# Reading a minibinder interface through its substitutions

The target is a response regulatory domain-containing protein from Pseudomonas.

Target sequence: MTTTLTLLDGGLLPIQGEIIVIEDDPTLRSLMVDIVAEIGAKAVAFDTADDALTYLLEGHDQCRLVIADQSVPGQIQGIEFIEMVRGRWPYIGAILTSGYLIDPTTVPPSTIYLHKPWSLDDLVIAVASLLQPDHPISKI

Starting minibinder: MTARERRRRYLERLVKIAEENFEAFSEENQRKVLRLKRELEKGDEEKEPRLEMELLKFLLAVLPN

Predicted structure:
């Protein structure tokens, strides 16, 4: 296991590709975009899962990971979005976020659940475990 | 942009995806696309959520991986 003193000091290898972020709170959405950029990936952010799914259907094949809040506007909520994405593009990793406790049995398979409030370290560790399973990182 | 305008742009994007792949669909699926497009052209705001979901699920099923 690789341990780092900080997120920026070499624990996480560069990430190529896109990370989709679905979060309707503009402040948190902007923070998540900044975190994704800090770890070297390109963030593509949406406030609804409907727009994010359309983006993927338009043939944008660079996406490696989706980070979806459960409660967002539109017809599609985070769990259903992840089920649809994982069903069609099984190689895309998934993180579900929620401000309310989610019954663990409803979280889709191979999906990491982060309960709000989560720390920056929690998010980066989740991303690393899904995209870089051979280079695990942890908090000290 | 209003919520109605945003929803309409989303629908138009899905229709464009269907149009770009139309010739690759089976005749049965081509007819489904044409039916959905006719329903969307009617502009019935109350039906748009259902038509959106129907078109979305159709594309998830028929587009090549």
């Amino acid at each position: 296991m690789t341990t780092t003193l900080t997120l920026l000091d070499g624990g996480l290898l560069p990430i190529q590709g896109e990370i989709i972020v679905i979060e309707d709170d503009p402040t948190l959405r902007s923070l998540m975009v900044d975190i994704v950029a800090e770890i070297g990936a390109k963030a593509v952010a949406f406030d609804t899962a409907d727009d994010a799914l359309t983006y993927l259907l338009e043939g944008h094949d660079q996406c490696r990971l989706v980070i979806a809040d459960q409660s967002v506007p539109g017809q599609i909520q985070g769990i259903e979005f992840i089920e649809m994405v994982r069903g069609r593009w099984p190689y895309i990793g998934a993180i579900l976020t929620s401000g309310y406790l989610i019954d663990p049995t409803t979280v889709p398979p191979s999906t990491i659940y982060l309960h709000k409030p989560w720390s920056l370290d929690d998010l980066v560790i989740a991303v690393a475990s899904l995209l870089q399973p051979d280079h695990p990182i942890s908090k000290i | 942009m209003t919520a109605r305008e945003r929803r309409r742009r989303y629908l138009e994007r899905l229709v464009k995806i269907a149009e770009e792949n139309f010739e690759a669909f089976s005749e049965e699926n081509q007819r489904k696309v044409l039916r959905l497009k006719r329903e969307l052209e009617k502009g019935d705001e109350e039906k748009e959520p259902r038509l959106e979901m129907e078109l979305l699920k159709f594309l998830l099923a028929v587009l090549p991986n």

All structures and binding outcomes here are computed predictions, with no experiments behind them.

## 1. R13S and K57W

After R13S and K57W, does the binder hold the target more or less avidly?

Prediction: Less avidly, it seems.

In the starting binder, R13 on helix 1 forms salt bridges with target D51 and E58 and rests against T54, while K57 on helix 3 lies against target M84. The mutant cannot be placed reliably. Losing the arginine's charge is a plausible cause, but the bulky tryptophan may also contribute.

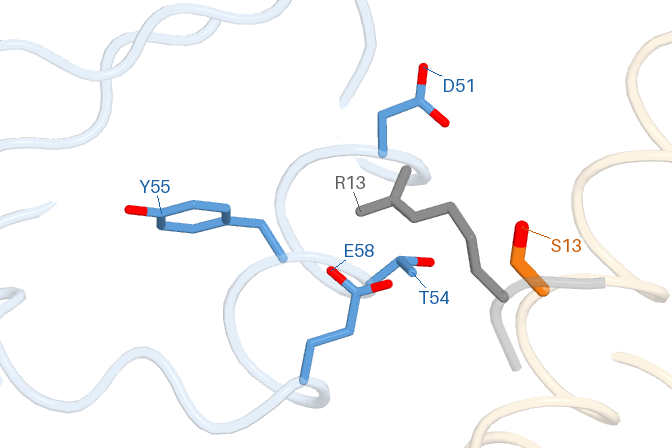
R13S near target D51, T54, Y55 and E58, with the old side chain gray, the new one orange and target residues blue. Only one of the repeated predictions is pictured each time, with dashes for its possible hydrogen bonds; the text goes by what most predictions agree on, which may be fewer bonds.

## 2. E52D and L63A

What happens to affinity with E52D and L63A?

Prediction: Computed affinity falls sharply.

Binder E52, on helix 3, sits near the similarly charged target D50, and aspartate keeps that charge. L63, in the binder's terminal loop, makes a backbone hydrogen bond to target R88. With both side chains shortened, no dependable binding arrangement emerges, and neither substitution can be singled out.

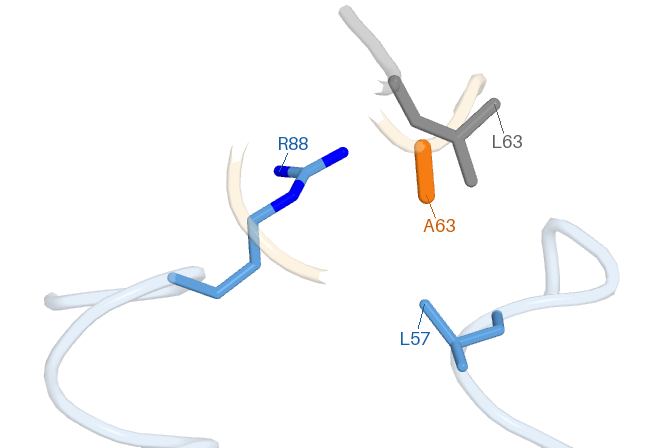
L63A beside target L57 and R88.

## 3. P64W

Should we expect P64W to boost binding?

Prediction: No, expect a steep decline.

Binder P64, in the same loop, also hydrogen-bonds to target R88 through its backbone. The mutant's position on the target is uncertain. Proline's rigid ring may hold the loop in a useful shape, or tryptophan may simply be too large here.

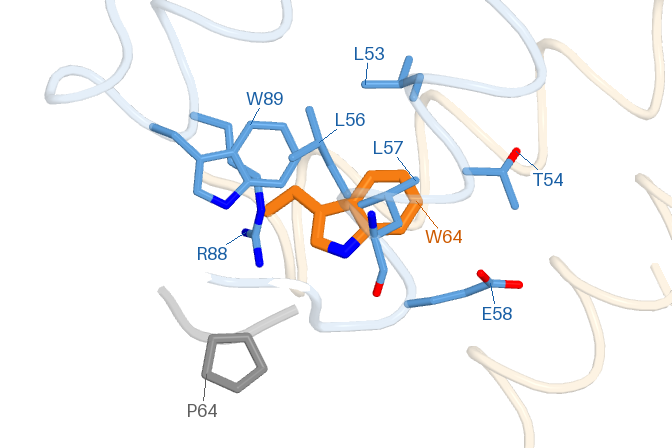
P64W laid onto the earlier design's pose, with target L53, T54, L56, L57, E58, R88 and W89.

## 4. R6V

Does R6V make the binder less effective at binding the target?

Prediction: Yes, it is modelled as less effective.

R6, early in the binder's helix 1, forms salt bridges with target D47 and D51. Valine is short and uncharged, so it cannot pair with these acids, which may be why the mutant finds no convincing fit.

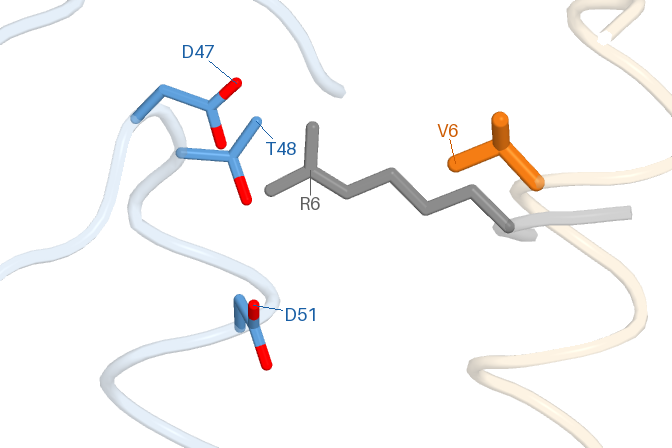
R6V near target D47, T48 and D51.

## 5. R13K

Would R13K count as an affinity-maturing change?

Prediction: No, it erodes predicted affinity.

Lysine keeps the salt bridge to target D51 but loses arginine's bridge to E58 and its contact with T54. Nearby, binder I17 slips off target L57. Positive charge alone appears insufficient: arginine's longer reach and broad tip probably let it span acids that lysine cannot.

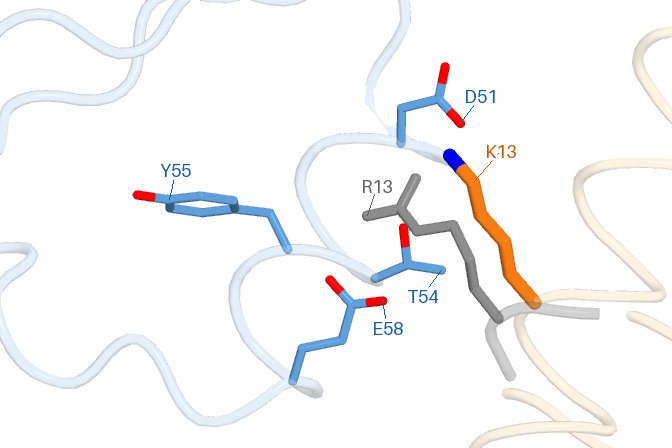
R13K among target D51, T54, Y55 and E58.

## 6. I17V

How would I17V change the interaction with the target?

Prediction: It would be expected to strengthen it.

On helix 1, isoleucine touches target L57 and E58, while the smaller valine keeps only E58. Elsewhere, binder R13 gains packing against target E58, and binder L59 meets target L57. Trimming this side chain may let its neighbours settle closer. The I17V mutant replaces the start as the working design.

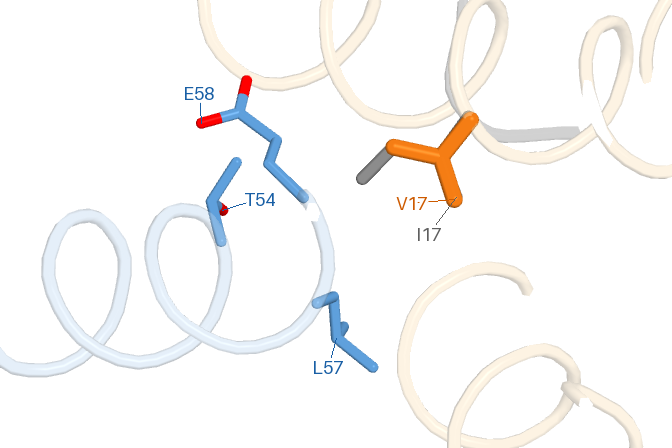
I17V beside target T54, L57 and E58.

## 7. L14H

With L14H, does the binder grip more or less avidly?

Prediction: Far less avidly, it appears.

Binder L14 sits on helix 1 against target T54. With histidine there, the complex has no well-defined arrangement. A polar ring is probably a poor replacement for leucine's flexible, greasy side chain.

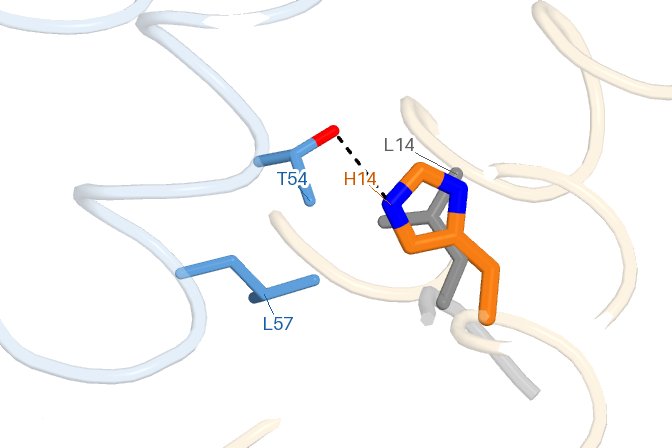
L14H next to target T54 and L57.

## 8. L14Y

How does affinity respond to L14Y?

Prediction: Modelled affinity drops a long way.

Tyrosine offers more nonpolar surface than histidine in place of leucine's contact with target T54, yet this mutant cannot be positioned with confidence either. Together, the results suggest a snug site that suits leucine's shape better than a rigid ring with polar atoms. L14 stays.

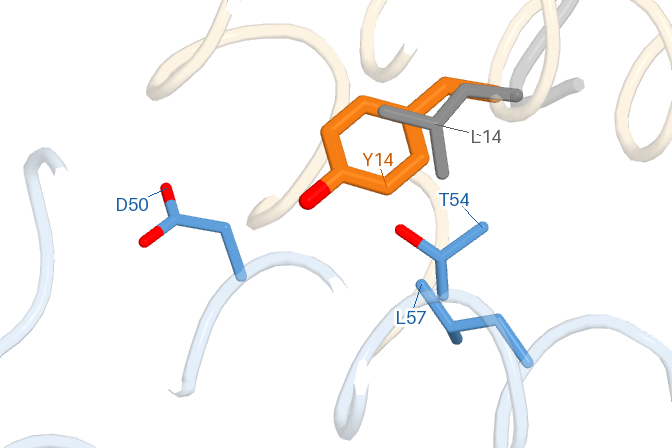
L14Y with target D50, T54 and L57.

## 9. M53Y

Is M53Y likely to boost binding?

Prediction: No, expect little change.

On the binder's helix 3, M53 lies against target Q75 and I76. Tyrosine gives up Q75, keeps I76 and reaches target E80 and M84, with a hydrogen bond to E80. The gains may simply offset the loss, so a new hydrogen bond need not mean a better design. The working design keeps methionine.

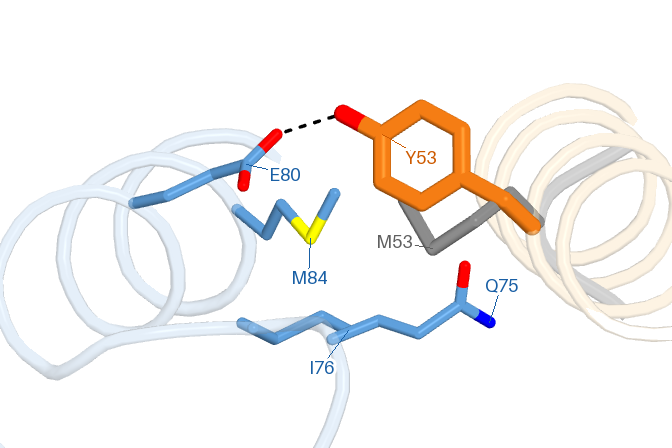
M53Y among target Q75, I76, E80 and M84.

## 10. P49M and M53L

Do P49M and M53L leave the binder less effective?

Prediction: Yes, its computed binding is much weaker.

Both sit on helix 3. Binder M49 retains proline's backbone hydrogen bond to target Q75 and adds packing there, while binder L53 touches target Q75 and I76 as methionine does. These contacts do not explain the decline, and either substitution could be responsible.

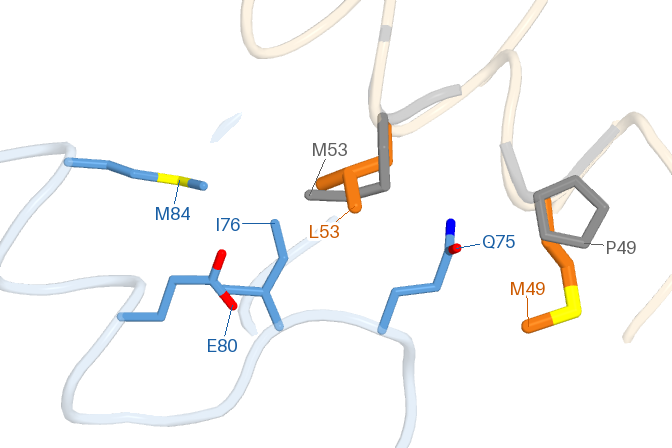
M53L and P49M near target Q75, I76, E80 and M84.

## 11. L60F

Does L60F mature affinity?

Prediction: No, it severely erodes expected affinity.

In the working design, L60 on helix 3 nestles among target L53, L57, M84, R88 and W89, and its backbone hydrogen-bonds to R88. Phenylalanine is also hydrophobic, but yields no reliable complex. This largely nonpolar pocket may not accommodate a broad, flat ring.

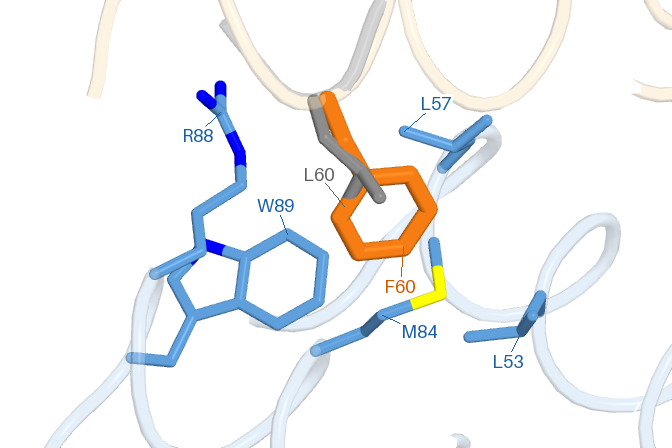
L60F surrounded by target L53, L57, M84, R88 and W89.

## 12. L63Y

What would L63Y do to the interaction?

Prediction: It would likely weaken it.

The backbone hydrogen bond from binder L63 to target R88 disappears, and tyrosine only grazes that arginine. The larger side chain may shift the loop, which would explain how a side-chain swap costs a backbone contact.

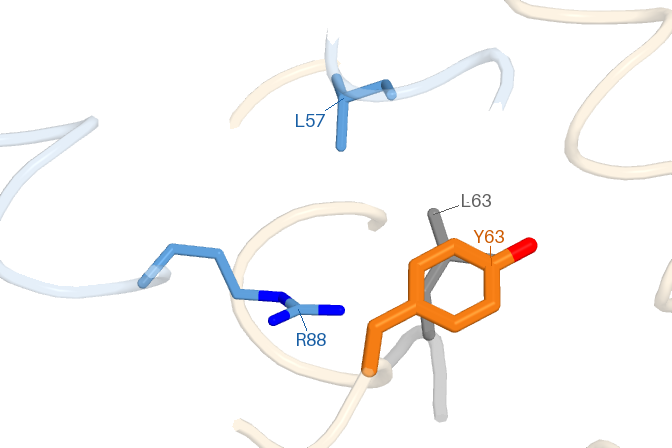
L63Y beside target L57 and R88.

## 13. L56F

After L56F, is binding more or less avid?

Prediction: Far more avid, it seems.

Binder L56, in the middle of helix 3, touches only target L53. Phenylalanine keeps that contact and extends to target D50, T54, L57 and I76. The ring probably fills space that leucine leaves empty, burying more nonpolar surface. L56F joins I17V in the working design.

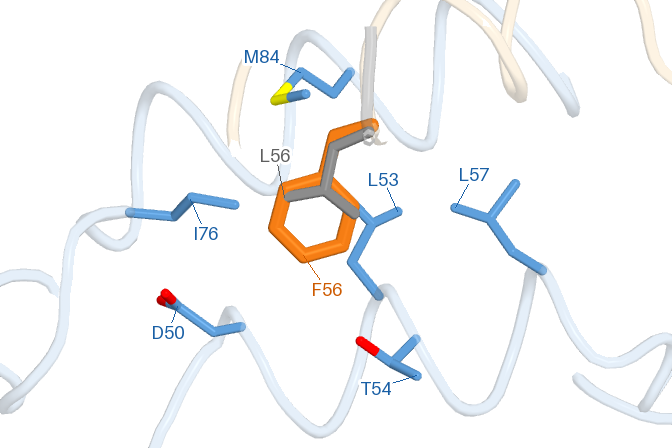
L56F among target D50, L53, T54, L57, I76 and M84.

## 14. L60K

What change in affinity follows L60K?

Prediction: Computed affinity falls steeply.

Lysine brings a charge to the spot where binder L60 meets target L53, L57, M84, R88 and W89, and no credible fit results. Burying that charge beside the positive R88 is probably costly. Taken with L60F, this suggests that the pocket selects for both shape and hydrophobicity.

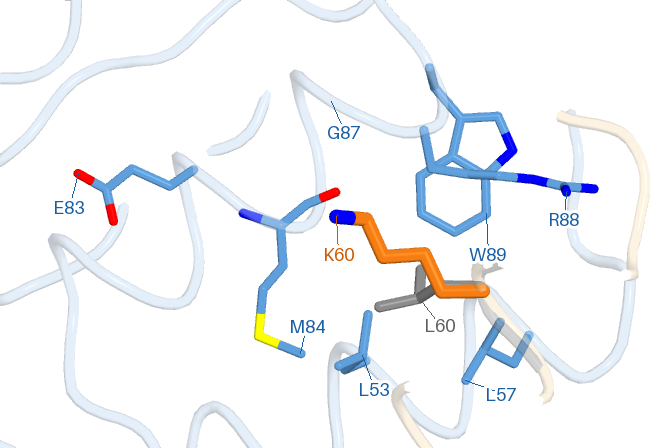
L60K laid onto the earlier design's pose, with target L53, L57, E83, M84, G87, R88 and W89.

## 15. A61K

Should we anticipate a boost from A61K?

Prediction: No, expect about the same binding.

Binder A61, on helix 3, has no consistent contact with the target, and lysine merely brushes target R88. The position seems peripheral enough to tolerate a long, charged side chain. Alanine stays.

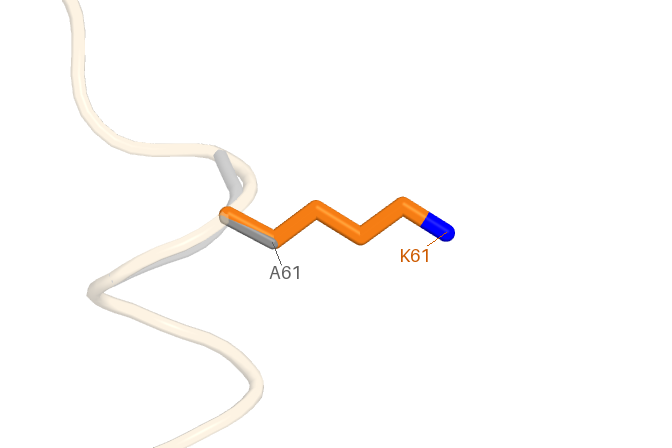
A61K, with no target residue close enough to be drawn.

## 16. L40V and E52L

Do L40V and E52L render the binder less effective?

Prediction: No, it is modelled as more effective.

Binder position 40, on helix 2, makes no lasting target contact as leucine or valine. At position 52, leucine removes the negative charge near target D50 and only skims D50 and Q75. Relief of repulsion is a reasonable explanation, though neither substitution is tested alone. Both enter the working design.

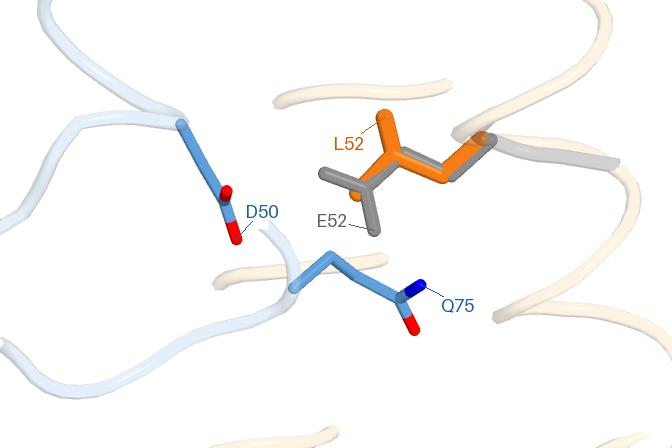
E52L near target D50 and Q75.

## 17. R6K

Is R6K an affinity-maturing substitution?

Prediction: No, expected affinity stays roughly flat.

In the working design, R6 now forms a salt bridge only with target D47. Lysine preserves it, and binder L52 gains packing against target Q75. Set beside R6V, this suggests that a long, positive side chain matters more here than its exact shape. Arginine is retained.

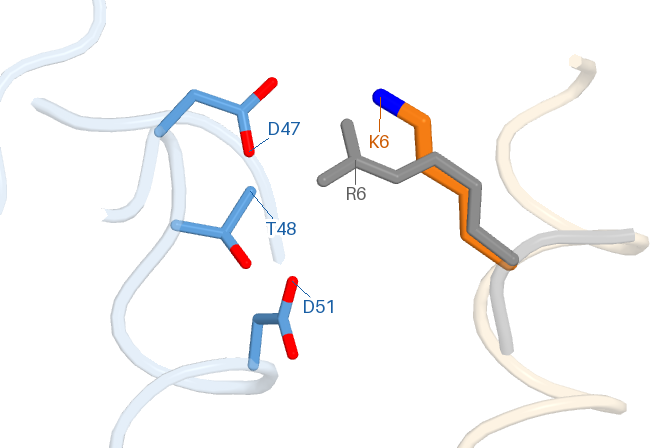
R6K near target D47, T48 and D51.

## The resulting design

The best design overall carries I17V, L40V, E52L and L56F. It is predicted to bind far better than the start, and its interface is modelled with confidence.

Final sequence: MTARERRRRYLERLVKVAEENFEAFSEENQRKVLRLKREVEKGDEEKEPRLLMELFKFLLAVLPN

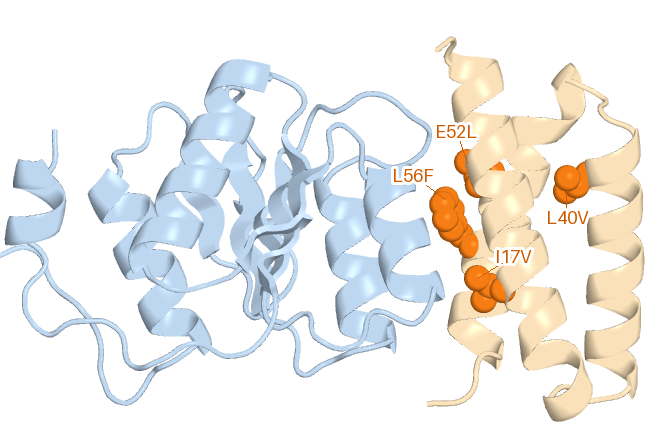
The whole final complex, with the target pale blue, the binder pale orange and side chains that differ from the start as orange spheres.

## What this target wants from a binder

Along the binder's helix 1, the predictions favor positive charge facing the target's acids. Position 6 takes arginine or lysine opposite target D47, while position 13 prefers arginine to span target D51 and E58. Binder Y10, never varied, hydrogen-bonds to target T48 and lies against D50 and D51. Leucine at binder position 14 and valine at 17 suit the surface around target T54, L57 and E58.

On helix 3, they favor hydrophobic side chains matched to the available space: phenylalanine at 56, against target L53, L57 and I76, and leucine at 60, in the pocket by target M84 and W89. Binder position 53 accepts methionine or tyrosine. An uncharged residue at 52 looks preferable beside target D50, although that evidence comes from a paired substitution. Backbone hydrogen bonds flank this patch, from binder P49 to target Q75 and from binder L60, L63 and P64 to target R88.

The predictions argue against removing the positive charges at binder positions 6 and 13, placing polar rings at 14, using phenylalanine or lysine at 60, combining P49M with M53L, and putting large aromatics at 63 or 64.